Designing a minibinder against a lactococcin 972 family bacteriocin

A protein surface made mostly of loops poses a mixed chemical problem. Its exposed aromatic rings offer nonpolar area to cover, while its backbone amides and carbonyls need hydrogen-bond partners if water is displaced. The site here is such a surface, on a lactococcin 972 family bacteriocin from Streptomyces venezuelae, and the binder is an 84-residue miniprotein. All structures and changes in binding described here are computed, and none has been checked by experiment.

Target sequence: MAAAGLGTGNAMAADAGAGTAGASPARATATSGSSLVPAGSIHYSEEYQHDGLRNHLGNFWGDTPCNSGYVITGNVLGSWVGQISSFRTWSWCQANHRSGWNGTGDASGWWGGVNNYIGNWMNDRTRSVQFR

Starting binder sequence: SLEEEIEELRREMRRLSKEDTKEADKEFFRLLPEFSDKLREAGIPFEILHPQEVEEDENGNRYRYVYLKVGDEVLKKKDYLEKQ

Backbone model:
């Protein structure tokens, strides 16, 4: 199980240093906004601090395709906590922003494409994001 | 008391649910997590539903409804998907 101890959102690039990639559970990895999504990986989303895709916080990516029958889950980085107001999905993914860690808590619902505002319900409350 | 806090929040959320202003929208959604936490603490069943259906108001602004069901009472509020 890759990055089993890194689900809290306090770790930068949570699974990068563990040496176990592509673990059995469908997992999304969050990396800071200036980082490129690794070649060969699936780019799930861009996450932004302000509405209108302003102030890029970072990206989610992973190895499991969306529309694969799995729900893919990733925790935000600690510096993103309480910050997400807009997002954009890629790779035909839909994103479900959650108020708790590890895909728990309140949910925004499944939304794809450009989302210039996440809505007042979830704005600034996201701790994890699920993809499908 | 927890019961008194719940009733105060319920009353306020009911009032906000009926008001169709940007300020009421923001306040309703600011209070909703606190209200749900208190209901959970008190062991009172509730359900928050957010259908995927997107609608437009008279000005073309996109929103979805969010519903809060507590017992037989159902409150709803437009959650705008564009910054107002």

In the starting model, the binder's Phe29, Leu32 and Pro33, on its second helix, gather around the target's Trp121 together with Ile48 from its first strand. The binder's His50, Gln52, Arg64 and Asp79 hydrogen-bond to the target's backbone. Binder Val54 lies against target Trp111, and binder Lys83 against target Asp51 and Tyr117. Each round makes one mutation in the binder and compares the result with the reference, meaning the best design so far.

Round 1. With aspartate 79 to leucine, the binder is expected to bind far less tightly. Asp79, on the fourth strand, rests against the target's Gly119 and hydrogen-bonds to the backbone of Asn120 and Trp121. A carboxylate is well suited to accepting bonds from neighboring backbone NH groups. Leucine is similar in size but cannot do this, which probably explains why the variant has no reliable bound model.

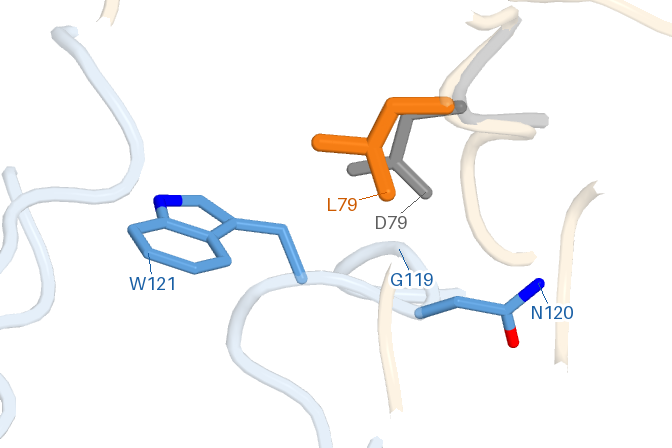
Aspartate 79 to leucine, laid onto the earlier design's pose beside target Gly119, Asn120 and Trp121, with the old side chain gray, the new one orange and target residues blue. These views use one predicted model apiece and draw its polar contacts as dashes; the text counts only contacts that most of the models share.

Round 2. At first look, arginine 64 to glutamate seems neutral for predicted binding. Arg64, on the third strand, lies against the target's Trp111 and hydrogen-bonds to the backbone of Ser108. Glutamate keeps the ring contact and loses the bond, while the binder's His50 gains a hydrogen bond to target Trp121 that may compensate. A positive charge appears unnecessary here. With no net gain, the reference keeps arginine.

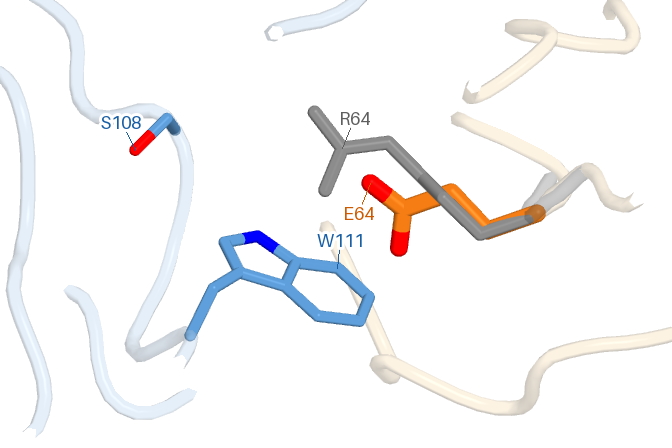
Arginine 64 to glutamate near target Ser108 and Trp111, with the old binder laid onto the new pose.

Round 3. With lysine 26 to tyrosine, predicted binding comes out weaker than for the reference. Lys26, on the second helix, only grazes the target's Asn120, and tyrosine does no more. The binder shifts on the target, perhaps to accommodate the rigid ring, but the local contacts do not explain the loss.

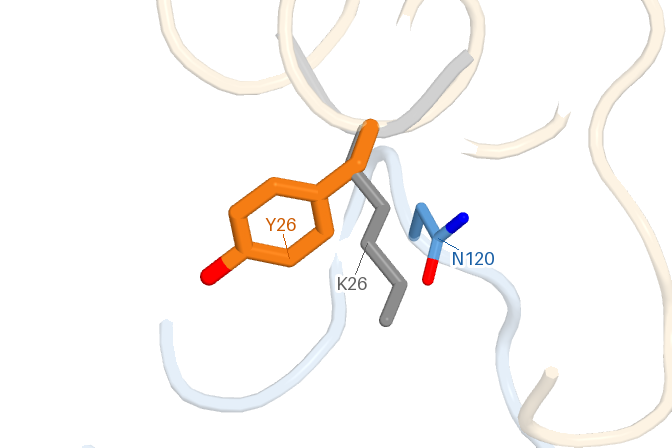
Lysine 26 to tyrosine near target Asn120, with the old binder laid onto the new pose.

Round 4. Judged against the reference, leucine 32 to threonine greatly diminishes predicted binding. Leu32 sits against the target's Trp121, which the shorter, more polar threonine scarcely reaches. The binder's Asp79 picks up contact with that tryptophan, but this does not make up the difference. The likely cost is poorer nonpolar cover for the indole ring.

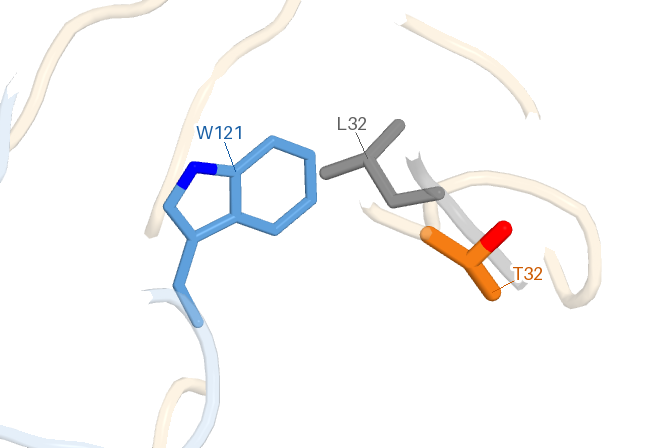
Leucine 32 to threonine beside target Trp121.

Round 5. With arginine 64 to leucine, the binder is expected to bind much more weakly. Leucine might seem a natural neighbor for the target's Trp111, yet no dependable pose emerges. Losing the bond to target Ser108 is unlikely to be the whole reason, since glutamate loses it too. Arginine and glutamate both carry a polar tip on a flexible stem, and the position may need that combination.

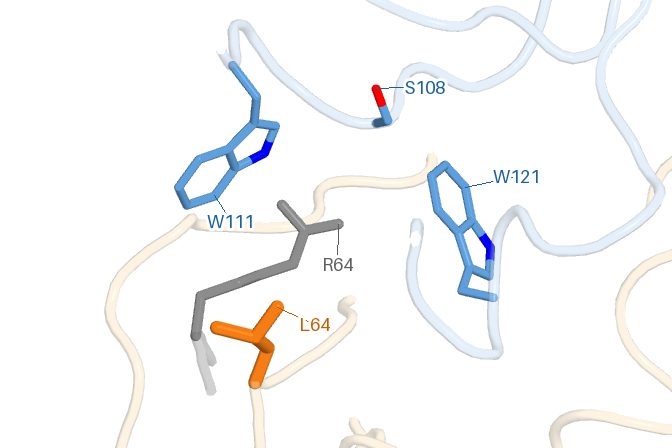
Arginine 64 to leucine with target Ser108, Trp111 and Trp121.

Round 6. On a quick reading of the prediction, leucine 81 to methionine seems to help binding. Leu81, in the loop near the binder's C-terminus, only brushes the target's Tyr117. With methionine, the two residues form a backbone-to-backbone hydrogen bond. The side chain is not part of that bond, so its effect is presumably indirect: an unbranched, flexible chain may let the loop settle closer. The Met81 design becomes the reference.

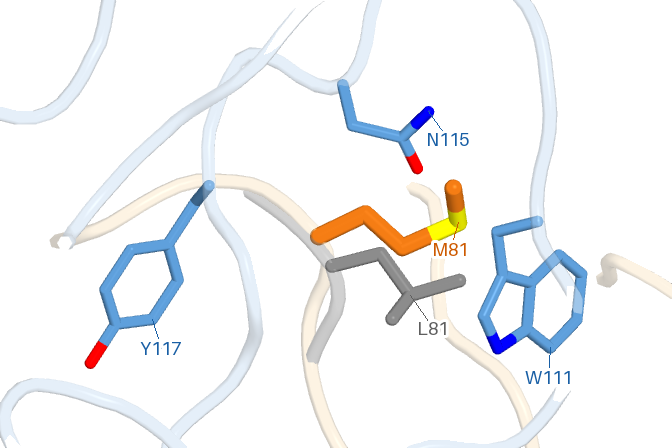
Leucine 81 to methionine with target Trp111, Asn115 and Tyr117.

Round 7. With leucine 32 to methionine, computed binding falls below that of the reference. Methionine still lies against the target's Trp121, and a salt bridge appears between binder Arg40 and target Asp106. These contacts do not account for the decline. Methionine may fit the ring a little differently or cost more to hold still, and leucine stays.

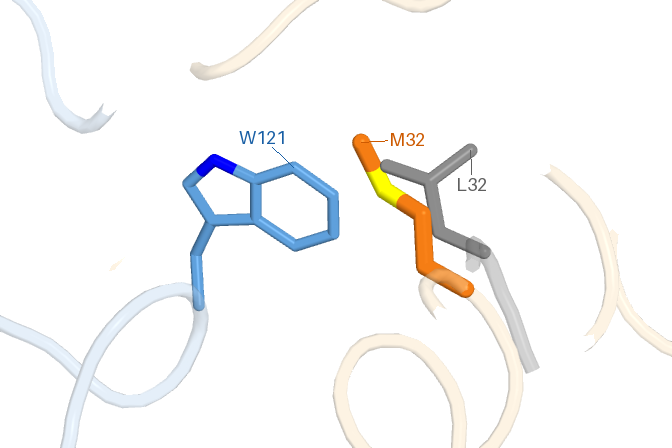
Leucine 32 to methionine beside target Trp121.

Round 8. Relative to the reference, aspartate 25 to asparagine is predicted to reduce binding. Asp25, on the second helix, makes only glancing contact with the target's Asn120, whereas asparagine forms a hydrogen bond to it. The contacts therefore point the opposite way from the outcome. In general, an exposed hydrogen bond can be worth little, because both partners give up bonds to water to make it.

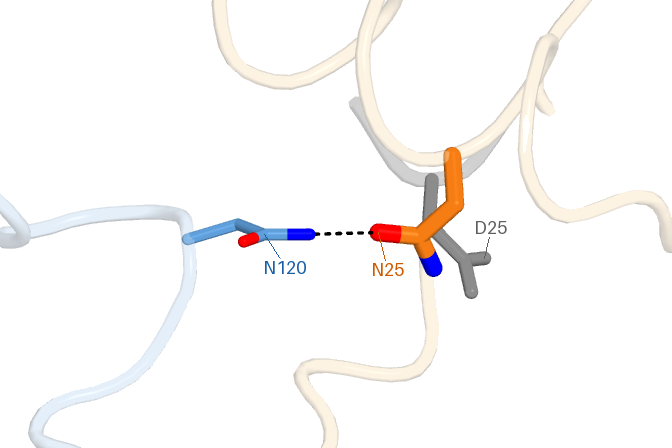
Aspartate 25 to asparagine beside target Asn120.

Round 9. With leucine 32 to isoleucine, the binder is expected to hold the target far less tightly. Where leucine nestles against the target's Trp121, its isomer yields no trustworthy complex. The two are about equally hydrophobic, so shape is the likely cause. Isoleucine, like threonine, branches at the beta carbon, which puts bulk near the backbone and suits a helix less well.

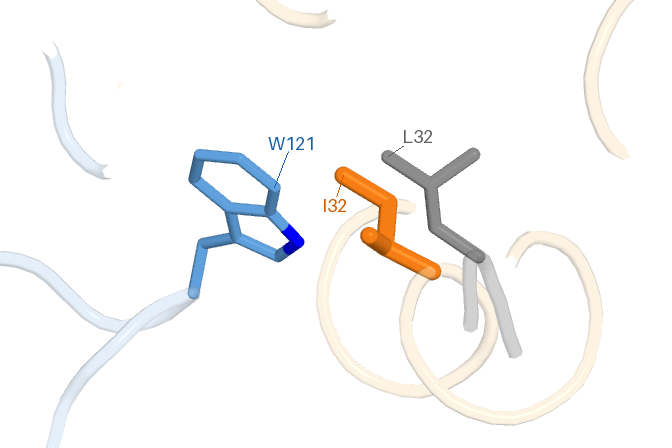
Leucine 32 to isoleucine beside target Trp121.

Round 10. At first pass, histidine 50 to isoleucine seems to help predicted binding. In the reference, this loop histidine hydrogen-bonds to the backbone of the target's Ala107 and touches Ala107, Ser108, Gly109 and Trp121. Isoleucine keeps only the contact with Ser108, while the binder's Asp79 gains packing against target Asn120. A shorter contact list does not explain an improvement, though a nonpolar side chain may be cheaper to bury here than an imidazole. The design with Ile50 and Met81 becomes the reference.

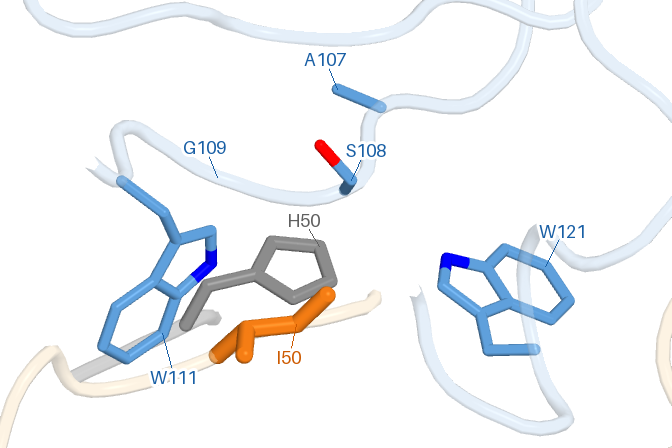
Histidine 50 to isoleucine with target Ala107, Ser108, Gly109, Trp111 and Trp121.

Round 11. With glutamine 52 to aspartate, modelled binding comes out far weaker than for the reference. Gln52, in a loop, hydrogen-bonds to the backbone of the target's Trp110. Aspartate is shorter and cannot donate a hydrogen bond, and it merely skims target Trp110 and Arg132. The binder moves, its Met81 meets target Asn115, and its Arg64 loses a bond that the reference makes to the backbone of target Ile118. Glutamine's reach and amide group probably help hold the binder in register.

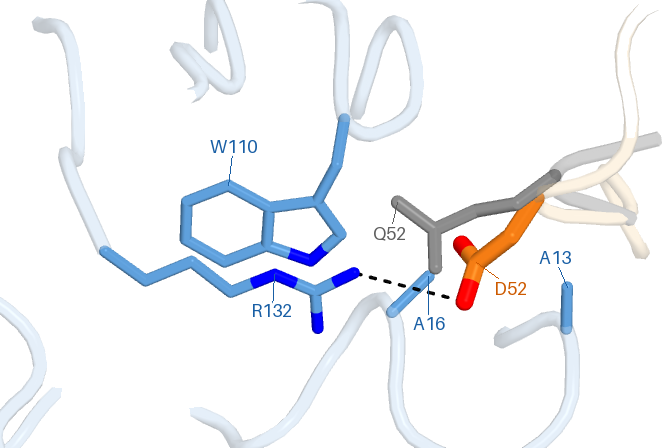
Glutamine 52 to aspartate with target Ala13, Ala16, Trp110 and Arg132, the old binder laid onto the new pose.

Round 12. Judged against the reference, glutamate 82 to glutamine makes no real difference to predicted binding. Either side chain, in the C-terminal loop, has only marginal contact with the target's Tyr117. The charge seems unimportant at this edge of the interface, and Glu82 is retained.

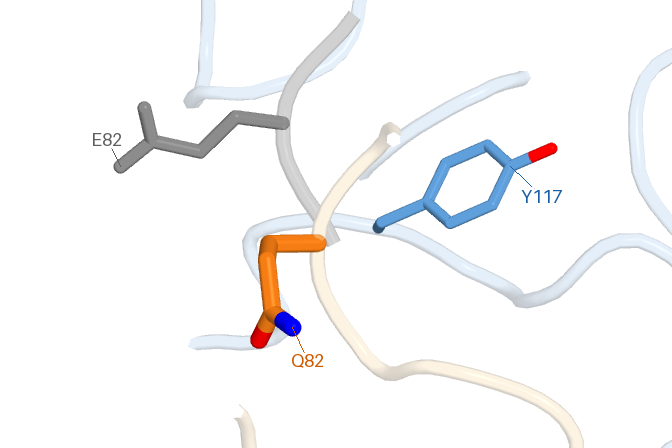
Glutamate 82 to glutamine near target Tyr117.

Round 13. With leucine 32 to arginine, the binder is expected to bind much less tightly. No credible pose is found, so there are no new contacts to read. A long, charged side chain is probably hard to fit into the nonpolar cluster around the target's Trp121, and the target's nearby Arg125 may repel it.

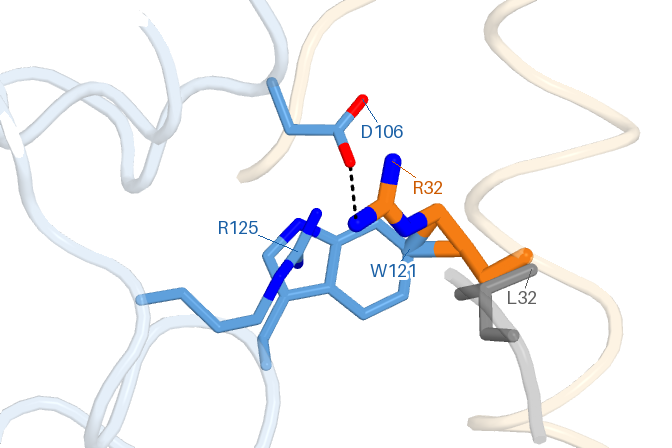
Leucine 32 to arginine with target Asp106, Trp121 and Arg125.

Round 14. On a first reading, methionine 81 to alanine seems to hurt predicted binding badly. The backbone bond to the target's Tyr117 survives, and alanine even touches target Trp111, but the binder changes position. Its Arg64 trades the backbone of target Ile118 for that of Trp110, and its Arg62 bonds to the backbone of target Val114. The Tyr117 bond alone is evidently not enough. Methionine may supply the bulk that seats the loop, along with flexibility that leucine lacks.

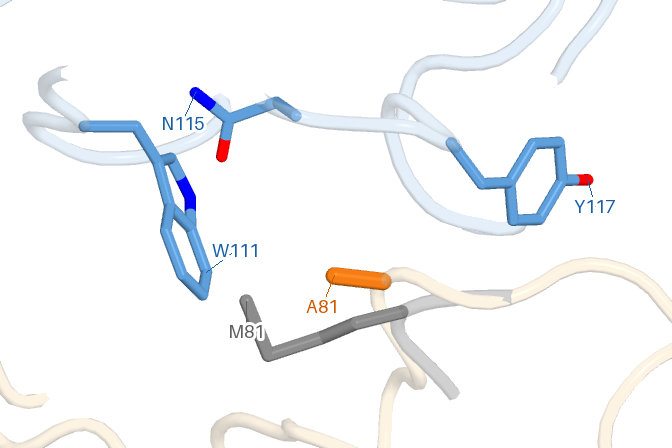
Methionine 81 to alanine with target Trp111, Asn115 and Tyr117.

Round 15. With leucine 32 to methionine, now in the presence of Ile50, predicted binding comes out about equal to the reference. Both side chains rest on the target's Trp121. The same mutation is unfavorable in round 7, so its cost may depend on the surroundings or be small enough to vary between predictions. Methionine offers no gain in either case, and leucine stays.

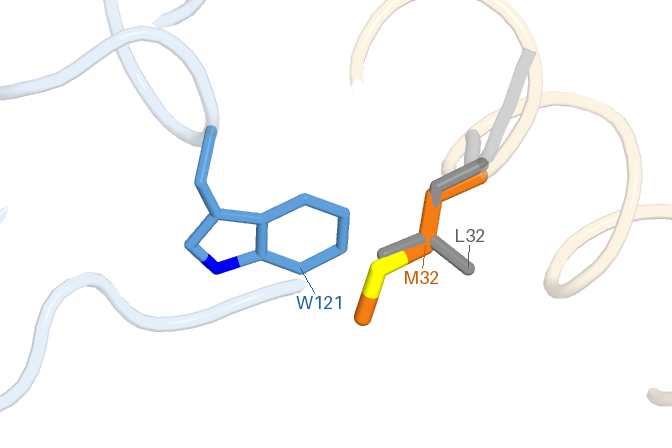
Leucine 32 to methionine in the Ile50 design, beside target Trp121.

Round 16. Set against the reference, aspartate 79 to threonine sharply diminishes predicted binding. Asp79 lies against the target's Gly119 and Asn120 and bonds to the backbone of Asn120 and Trp121. Threonine, like leucine before it, gives no convincing bound structure. Polarity alone seems insufficient, as a short hydroxyl lacks the reach, charge and paired oxygens of a carboxylate.

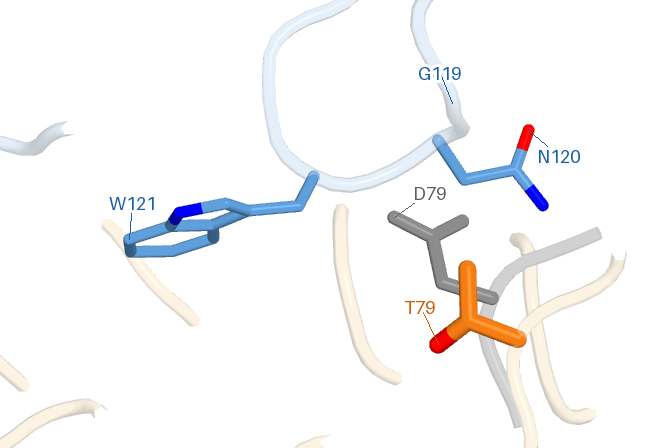
Aspartate 79 to threonine, laid onto the earlier design's pose beside target Gly119, Asn120 and Trp121.

The best design is the one from round 10, which carries leucine 81 to methionine and histidine 50 to isoleucine. It is predicted to bind far better than the starting design, and its interface is modelled with confidence.

Final binder sequence: SLEEEIEELRREMRRLSKEDTKEADKEFFRLLPEFSDKLREAGIPFEILIPQEVEEDENGNRYRYVYLKVGDEVLKKKDYMEKQ

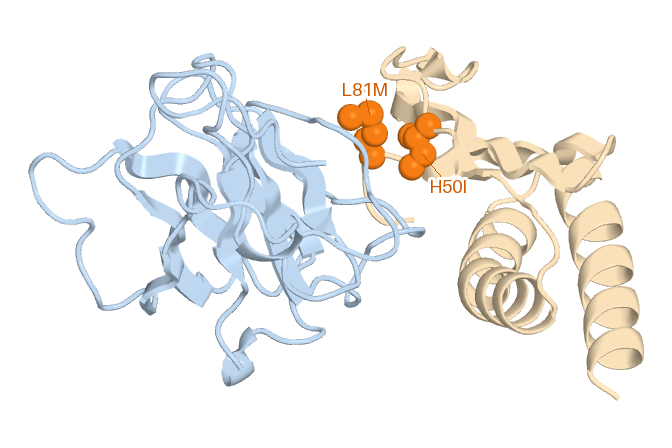
The whole final complex, with the target pale blue, the binder pale orange and the side chains that differ from the start shown as orange spheres.

The predictions favor a binder that covers the target's Trp121 with nonpolar side chains and satisfies the loop backbone around it. Binder Phe29, Leu32, Pro33 and Ile48 provide the cover, although only position 32 is probed. It prefers leucine, sometimes tolerates methionine, and does poorly with beta-branched or charged replacements. Aspartate is favored at binder position 79, facing the backbone of target Asn120 and Trp121, and glutamine at 52, reaching that of Trp110.

Beside the target's Trp111, binder position 64 accepts a flexible, charged side chain of either sign, but not leucine. The models prefer isoleucine to histidine at 50, against target Ser108, and methionine to leucine or alanine at 81, beside target Tyr117. At the rim, they give no reward for glutamine at 82 and disfavor asparagine at 25 and tyrosine at 26. Above all, they argue against replacing the side chains at 32, 52 and 79 with ones of different reach or chemistry, and against assuming that an added contact means a better design.